# Minibinder substitutions against UPF0311 protein RHODOSMS8_03775

The binder covered a surface made of several strands, a helix and neighboring loops on UPF0311 protein RHODOSMS8_03775, from Alphaproteobacteria. All structures and outcomes here were computed, not measured, with each prediction judged at the binding interface.

Target sequence, possibly one domain of the protein: MSTLETEFLFEIDAELREPNLMIGAVPEGSRMIAHVEGGTFKGPRIKGTMPASGGDWVLARADGSIKIDVRAALTTDDGHNIYTYYGGRIVMTPEQMGALGDRAAAEALDPSTYYFRTNPLFEAAMDGPYAWLNHVVAVGIGRLTAKGVAYKVYALK

Starting minibinder, 63 residues: MSKFERLIKKALKEIKKDNPDVTDDELFFFAAYMMAKYPDGASEDDLEEALREFREALRRRRR

Predicted complex (target, then binder):
């Protein structure tokens, strides 16, 4: 049996606007929009900030799981913009889910006790130094933070 | 709307009245908690217990 090989790309700390934009109960579940207000990302090949131009169209589904649906941007320290988009899942115990309304309480949860996974894809200008991101399928391992969310992002090799 | 859904809505309205600092995020995630814990619906006793726990959590949270 083969094992999955990965390369660490970067860690990102995303700051989400307070309050979230609450849509409420819709036919698919309960919807809110978590807007990106800022953030930073840093890794061995790439680093920079997050502009306030994206968000997560969050859906709490009928089984209590959270569906992630993100479109966001990254701006590198050397001035290049990158589009990233991804889905994902947050799966927690009911007790953990009940704590998420308070970001300090959410940050206090041990990330090893809940499942928070995403599948980032990227678009970077073909004539720029980050065009290699166009060929990456990634996995994000997330945790909840007092300012929003953080991810460690790994490329599948 | 089911009886369970109506009971939750009524209870959340009372929580907002009794806890004016409760946030929409807290209400959102309490609803998600209920869906996760009671996928087939809950008895009135289960709902009452869940609401007791939620009120306790609201009292304990940091500012």

Every substitution was in the binder. Each mutant was built on and compared with the current lead, initially the starting design, which had no reliable predicted placement on the target.

## Glu26Ala + Phe28Tyr + Lys37Arg + Arg62Ala

Glu26Ala + Phe28Tyr + Lys37Arg + Arg62Ala was computed to be unfavorable and was dropped. Three substitutions lay in helix 2 and the last in helix 3. Neither design docked convincingly, so contacts could not explain the result.

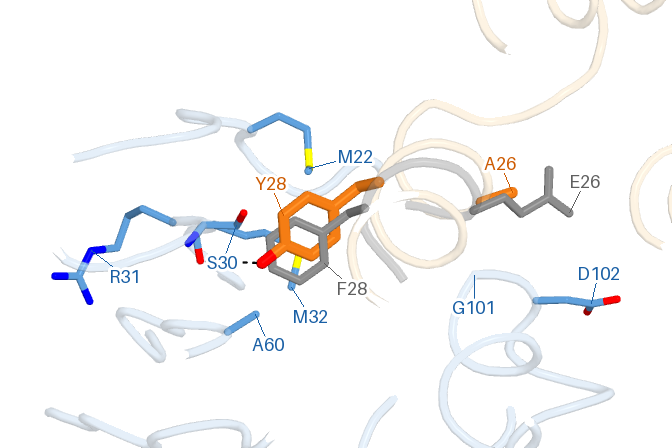
Phe28Tyr and Glu26Ala with target Met22, Met32 and Gly101, showing old side chains in gray, new ones in orange and target residues in blue. The close-ups each come from a single predicted structure, whose polar contacts are dashed; the text follows the consensus of the predictions, so the two can differ.

## Ala36Ile

Ala36Ile was predicted to impair binding and was not kept. It added a branched hydrophobic side chain to helix 2, but the binder's placement stayed too uncertain to suggest a reason.

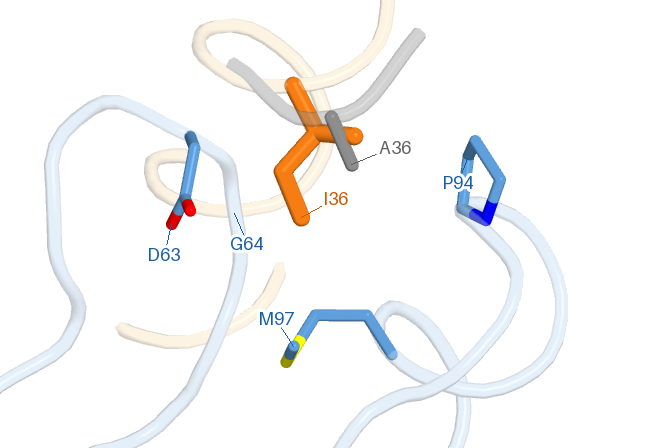
Ala36Ile with target Gly64, Pro94 and Met97.

## Lys9Gln

With Lys9Gln, the modelled interaction got stronger, and the mutant became the current lead. Removing this positive charge from helix 1 gave a credibly docked binder, although Gln9 only grazed target Ala25, too little contact to explain the gain.

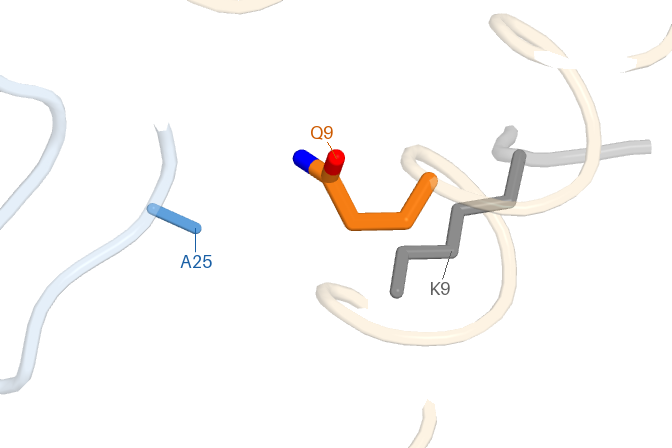
Lys9Gln with target Ala25.

## Met35Arg

Met35Arg was predicted to improve binding and was carried forward. In helix 2, methionine had just brushed target Ala62. Arginine lay against target Gly29 and Ala62 and hydrogen-bonded to target Ser30. Its long chain and polar tip probably helped by supplying both contact and a bond that methionine lacked.

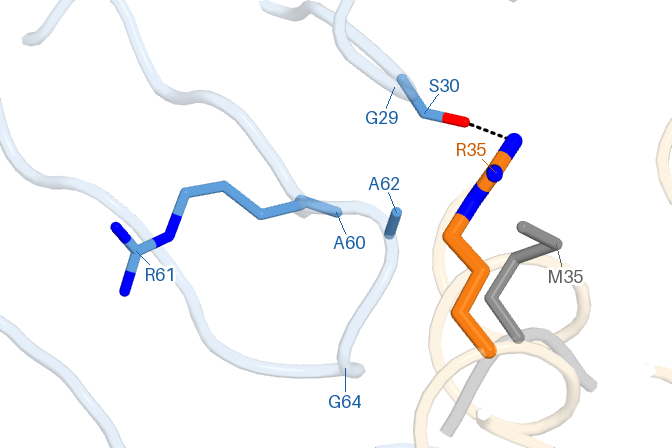
Met35Arg with target Gly29, Ser30 and Ala62.

## Asp24Leu

Asp24Leu was expected to be a weaker binder and was set aside. Both side chains, early in helix 2, rested on target Met22. Leucine might seem the better partner for methionine, but it gained no new contacts, leaving the loss unexplained.

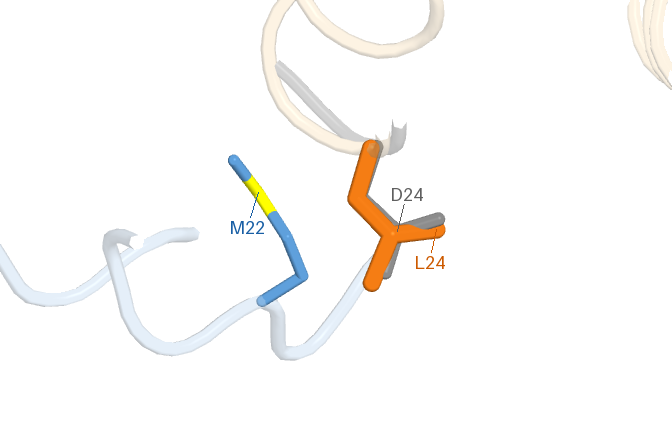
Asp24Leu with target Met22.

## Tyr33Ala

Tyr33Ala left predicted binding about the same, so the current lead stood. The helix 2 tyrosine had touched target Pro94 and Glu95, whereas alanine met Pro94 and Met97. Binder Lys37 also lost its salt bridge to target Glu95. Neither the ring nor that bridge appeared essential.

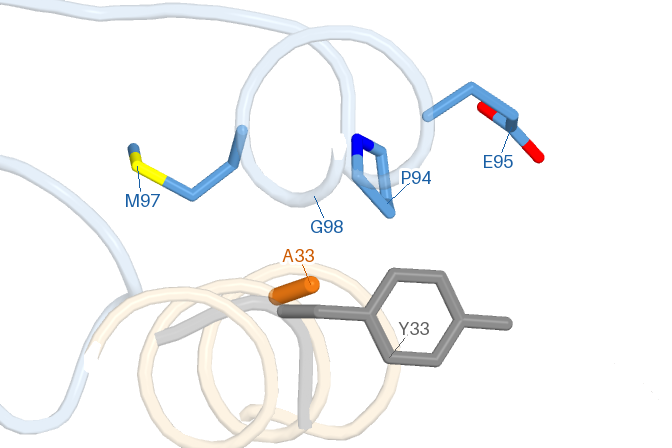
Tyr33Ala with target Pro94, Glu95 and Met97.

## Glu5Lys + Phe28Glu + Pro39Glu

Glu5Lys + Phe28Glu + Pro39Glu was computed to be strongly unfavorable and was rejected. The binder no longer docked reliably. Its Glu5 had only skimmed target Ala25, and its loop residue Pro39 had no consistent contact, but Phe28 had nestled among target Met22, Ser30, Arg31, Met32 and Ala60. Putting a charge on that largely nonpolar patch was the likeliest cause, though it was not tested alone.

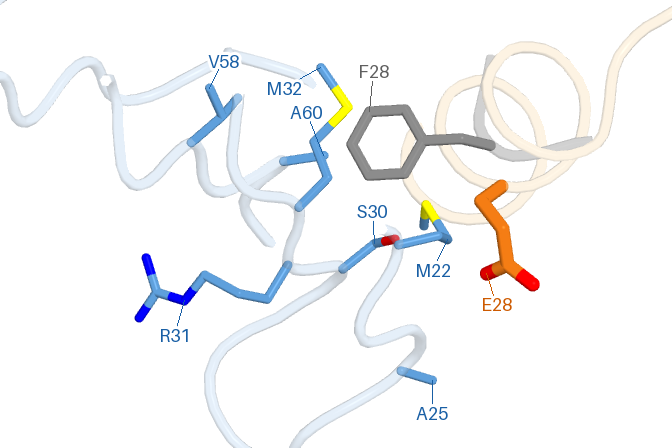
Phe28Glu with target Met22, Ser30, Arg31, Met32 and Ala60.

## Asp21Ser + Tyr33Ala + Ala36Ile

Asp21Ser + Tyr33Ala + Ala36Ile was expected to be a stronger binder and became the current lead. Binder position 36 kept target Gly64 and Pro94 and added Thr93 and Met97, while position 33 traded target Glu95 for Met97. Loop position 21 had no lasting contact either way. Binder Asp25 left target Met22, and the Lys37 salt bridge disappeared.

Fuller hydrophobic contact around the target helix may have helped, but no substitution could take sole credit. Alone, Tyr33Ala had been neutral and Ala36Ile unfavorable, the latter in a design with no settled placement.

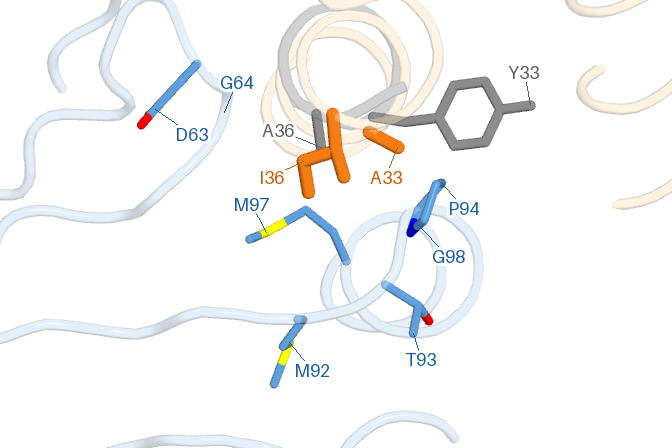
Ala36Ile and Tyr33Ala with target Gly64, Thr93, Pro94 and Met97.

## Arg61Lys

Arg61Lys made little difference to predicted binding and was not adopted. The helix 3 arginine had hydrogen-bonded to the backbone of target Gly98 and leaned on Asp102, which lysine scarcely reached. Binder Phe29 also lost touch with target Gly101. These contacts seemed dispensable.

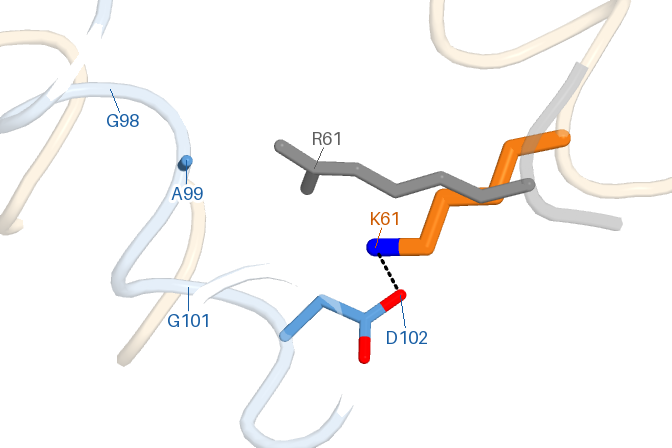
Arg61Lys with target Gly98 and Asp102.

## Phe29Arg

The modelled interaction got much weaker with Phe29Arg, which was discarded. This helix 2 phenylalanine had sat against target Met32, Met97, Leu100 and Gly101, and without it no dependable complex was predicted. That hydrophobic patch probably could not compensate for burying a charge.

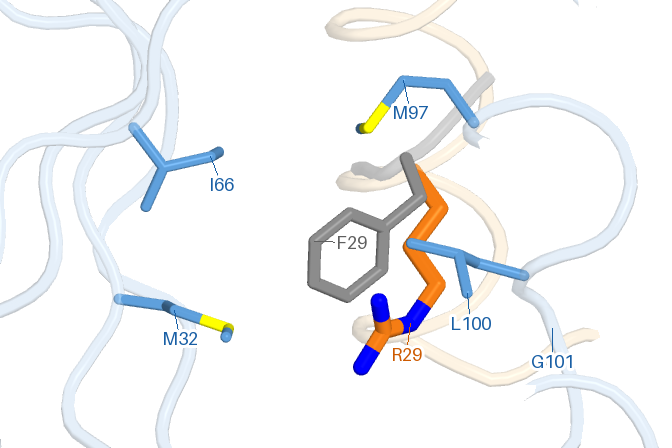
Phe29Arg with target Met32, Met97, Leu100 and Gly101.

## Asp24Trp

Asp24Trp was predicted to impair binding, and the current lead remained. Like aspartate and leucine, tryptophan touched only target Met22. Contacts did not explain either loss, but an acidic side chain may suit the beginning of helix 2 better than a hydrophobic one.

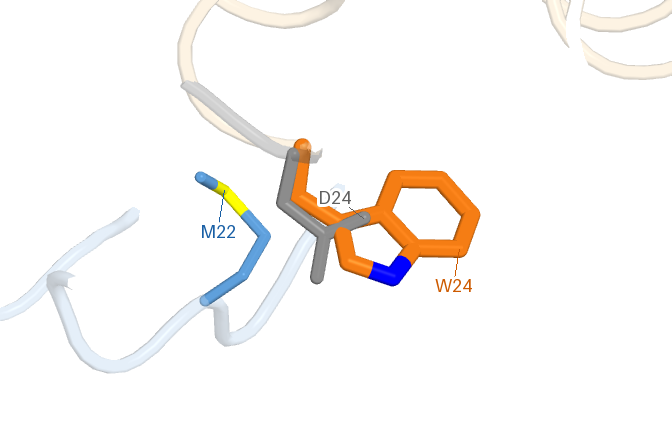
Asp24Trp with target Met22.

## Ala32Leu + Ile36Leu + Lys37Glu + Arg61Lys

For Ala32Leu + Ile36Leu + Lys37Glu + Arg61Lys, the modelled interaction got weaker, and none was retained. Binder Leu32 reached target Ala60 as well as Met97, and Leu36 and Glu37 kept their predecessors' partners. Lys61 exchanged the backbone hydrogen bond for a salt bridge to target Asp102.

However, binder Phe28 lost target Ala60, Ala33 lost target Met97, and Asp25 replaced Asp24 against target Met22. The bulkier Leu32 may have shifted helix 2, though its effect was not isolated.

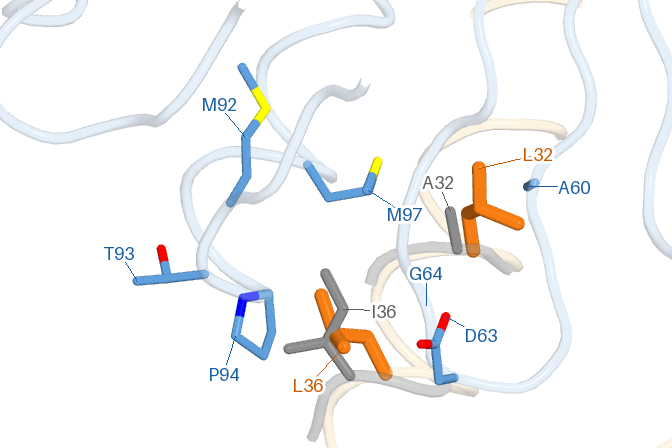
Ile36Leu and Ala32Leu with target Ala60, Pro94 and Met97.

## Ala11Val + Glu44Leu + Arg61Lys

Ala11Val + Glu44Leu + Arg61Lys was computed to be roughly neutral and was not kept. Binder positions 11 (helix 1) and 44 (helix 3) had no regular target partners before or after. Lys61 lay against target Asp102 without the bond to Gly98, and binder Phe29 again left target Gly101.

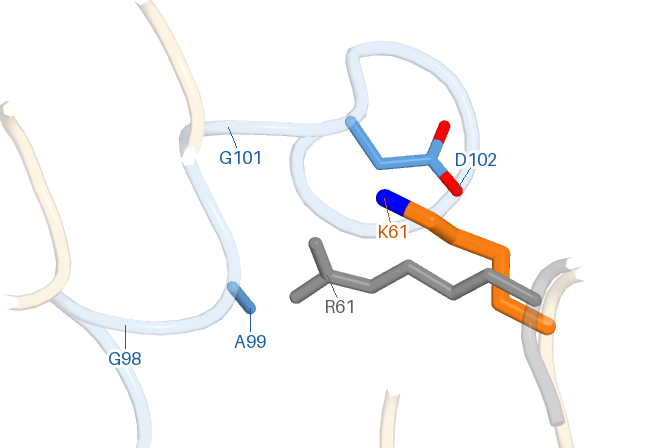
Arg61Lys with target Gly98 and Asp102.

## Lys13Arg

With Lys13Arg, predicted binding hardly moved, and the current lead held. The swap preserved the charge at a helix 1 position off the interface. Binder Phe29 lost target Gly101, again at no apparent cost.

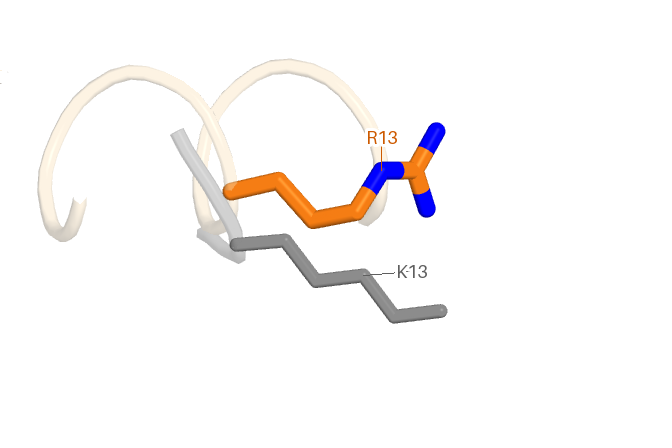
Lys13Arg, with no target residue close enough to be drawn.

## Asp46Gln + Leu51Gly + Ala57Lys + Arg61Lys

Asp46Gln + Leu51Gly + Ala57Lys + Arg61Lys was computed to be favorable and became the current lead. All four lay in helix 3, but only position 61 consistently met the target. Lysine there formed a salt bridge with target Asp102 in place of the Gly98 hydrogen bond, while binder Phe29 lost target Gly101.

The more positive helix may have suited that acidic residue. Still, Arg61Lys alone had been neutral, and the same bridge had appeared in an unfavorable mutant, so the source of the gain remained uncertain.

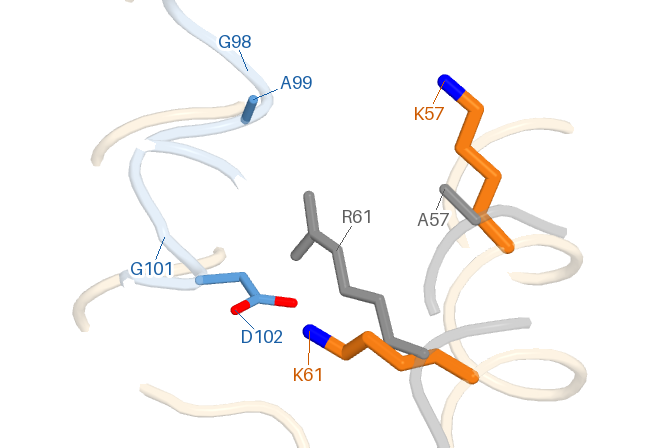
Arg61Lys and Ala57Lys with target Gly98 and Asp102.

## Asp25Leu + Ala33Val + Lys37Tyr

Asp25Leu + Ala33Val + Lys37Tyr was expected to be a far weaker binder and was dropped. In helix 2, Asp25 had hydrogen-bonded to target Asn20, whereas leucine lay against target Met22, Met32 and Gly101. Binder Val33 kept alanine's partners, Tyr37 stayed on target Pro94 and added a hydrogen bond to Glu95, and Ile36 lost target Thr93. Losing the polar anchor or crowding position 33 could have been responsible, but these were not separated.

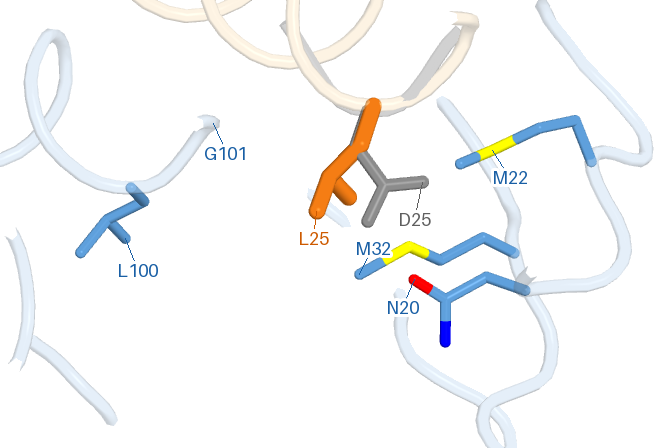
Asp25Leu with target Asn20, Met22, Met32 and Gly101.

## Lys10Gln

Lys10Gln left the modelled interaction essentially unchanged and was not carried forward. Neither side chain at this helix 1 position engaged the target, which probably made the charge unimportant.

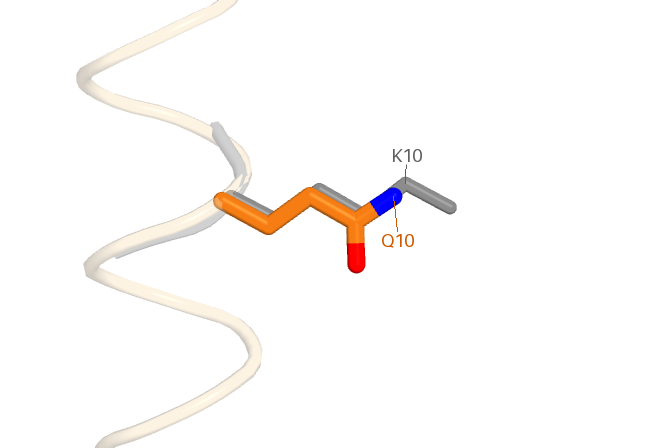
Lys10Gln, with no target residue close enough to be drawn.

## Ile36Tyr

Ile36Tyr was predicted to impair binding severely and was rejected. Tyrosine kept isoleucine's partners, added target Asp63 and Met92, and hydrogen-bonded to the Met92 backbone. Yet binder Phe28 lost target Ala60 and Ala33 lost target Pro94. Binder Asp24 left target Met22, Asp25 moved onto target Met22 and Gly101, and Glu26 approached the like-charged target Asp102. The large ring probably displaced helix 2, outweighing its own new contacts.

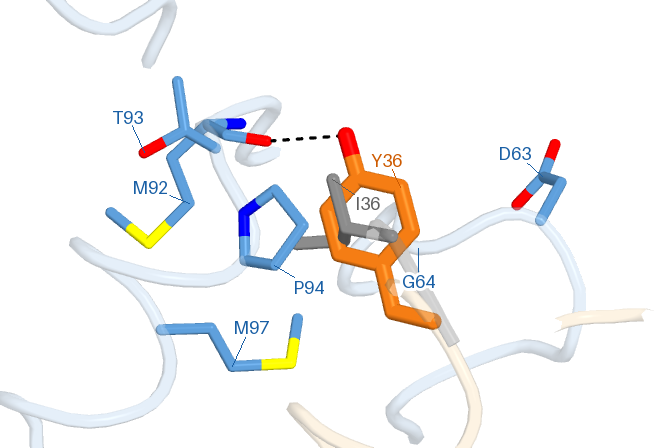
Ile36Tyr with target Asp63, Gly64, Met92, Pro94 and Met97.

## The resulting design

The best design overall carried Lys9Gln + Asp21Ser + Tyr33Ala + Met35Arg + Ala36Ile + Asp46Gln + Leu51Gly + Ala57Lys + Arg61Lys. It was expected to be a far stronger binder than the start, and its interface was predicted with confidence.

Final sequence: MSKFERLIQKALKEIKKDNPSVTDDELFFFAAAMRIKYPDGASEDQLEEAGREFREKLRRKRR

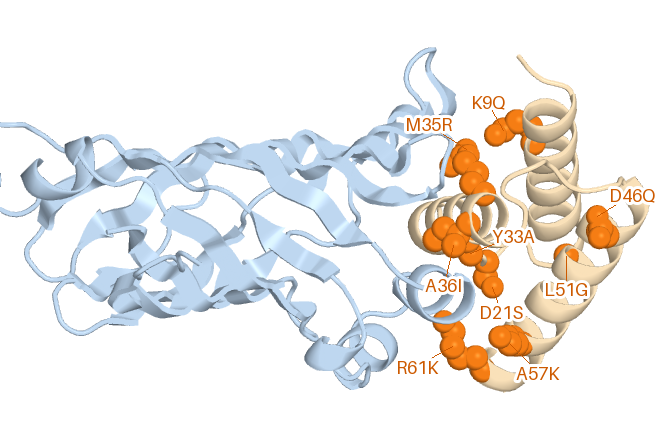
The whole final complex, with the target in pale blue, the binder in pale orange and side chains that differ from the start as orange spheres.

## What the predictions favored

The predictions favored an interface carried by binder helix 2, with a hydrophobic center. Binder Phe28 covered the target strands around Met22, Met32, Val58 and Ala60, while Phe29 met target Met32, Met97 and Leu100. Small alanines at binder positions 32 and 33 and a medium-sized isoleucine at 36 fitted against the target helix bearing Pro94 and Met97.

Around that center, the models favored polar side chains: binder Arg35 bonded to target Ser30, Asp25 bonded to target Asn20, and Asp24 beside target Met22. Binder position 61 accepted either lysine or arginine near target Asp102. Gln9 in helix 1 helped for reasons the contacts did not reveal.

The predictions argued against a charge at binder position 29 and probably 28, hydrophobic replacements at 24, and tyrosine at 36. Leucine at 25 or 32 was suspect, though tested only in combination. Extra contacts at one position did not pay off when the rest of helix 2 lost its fit.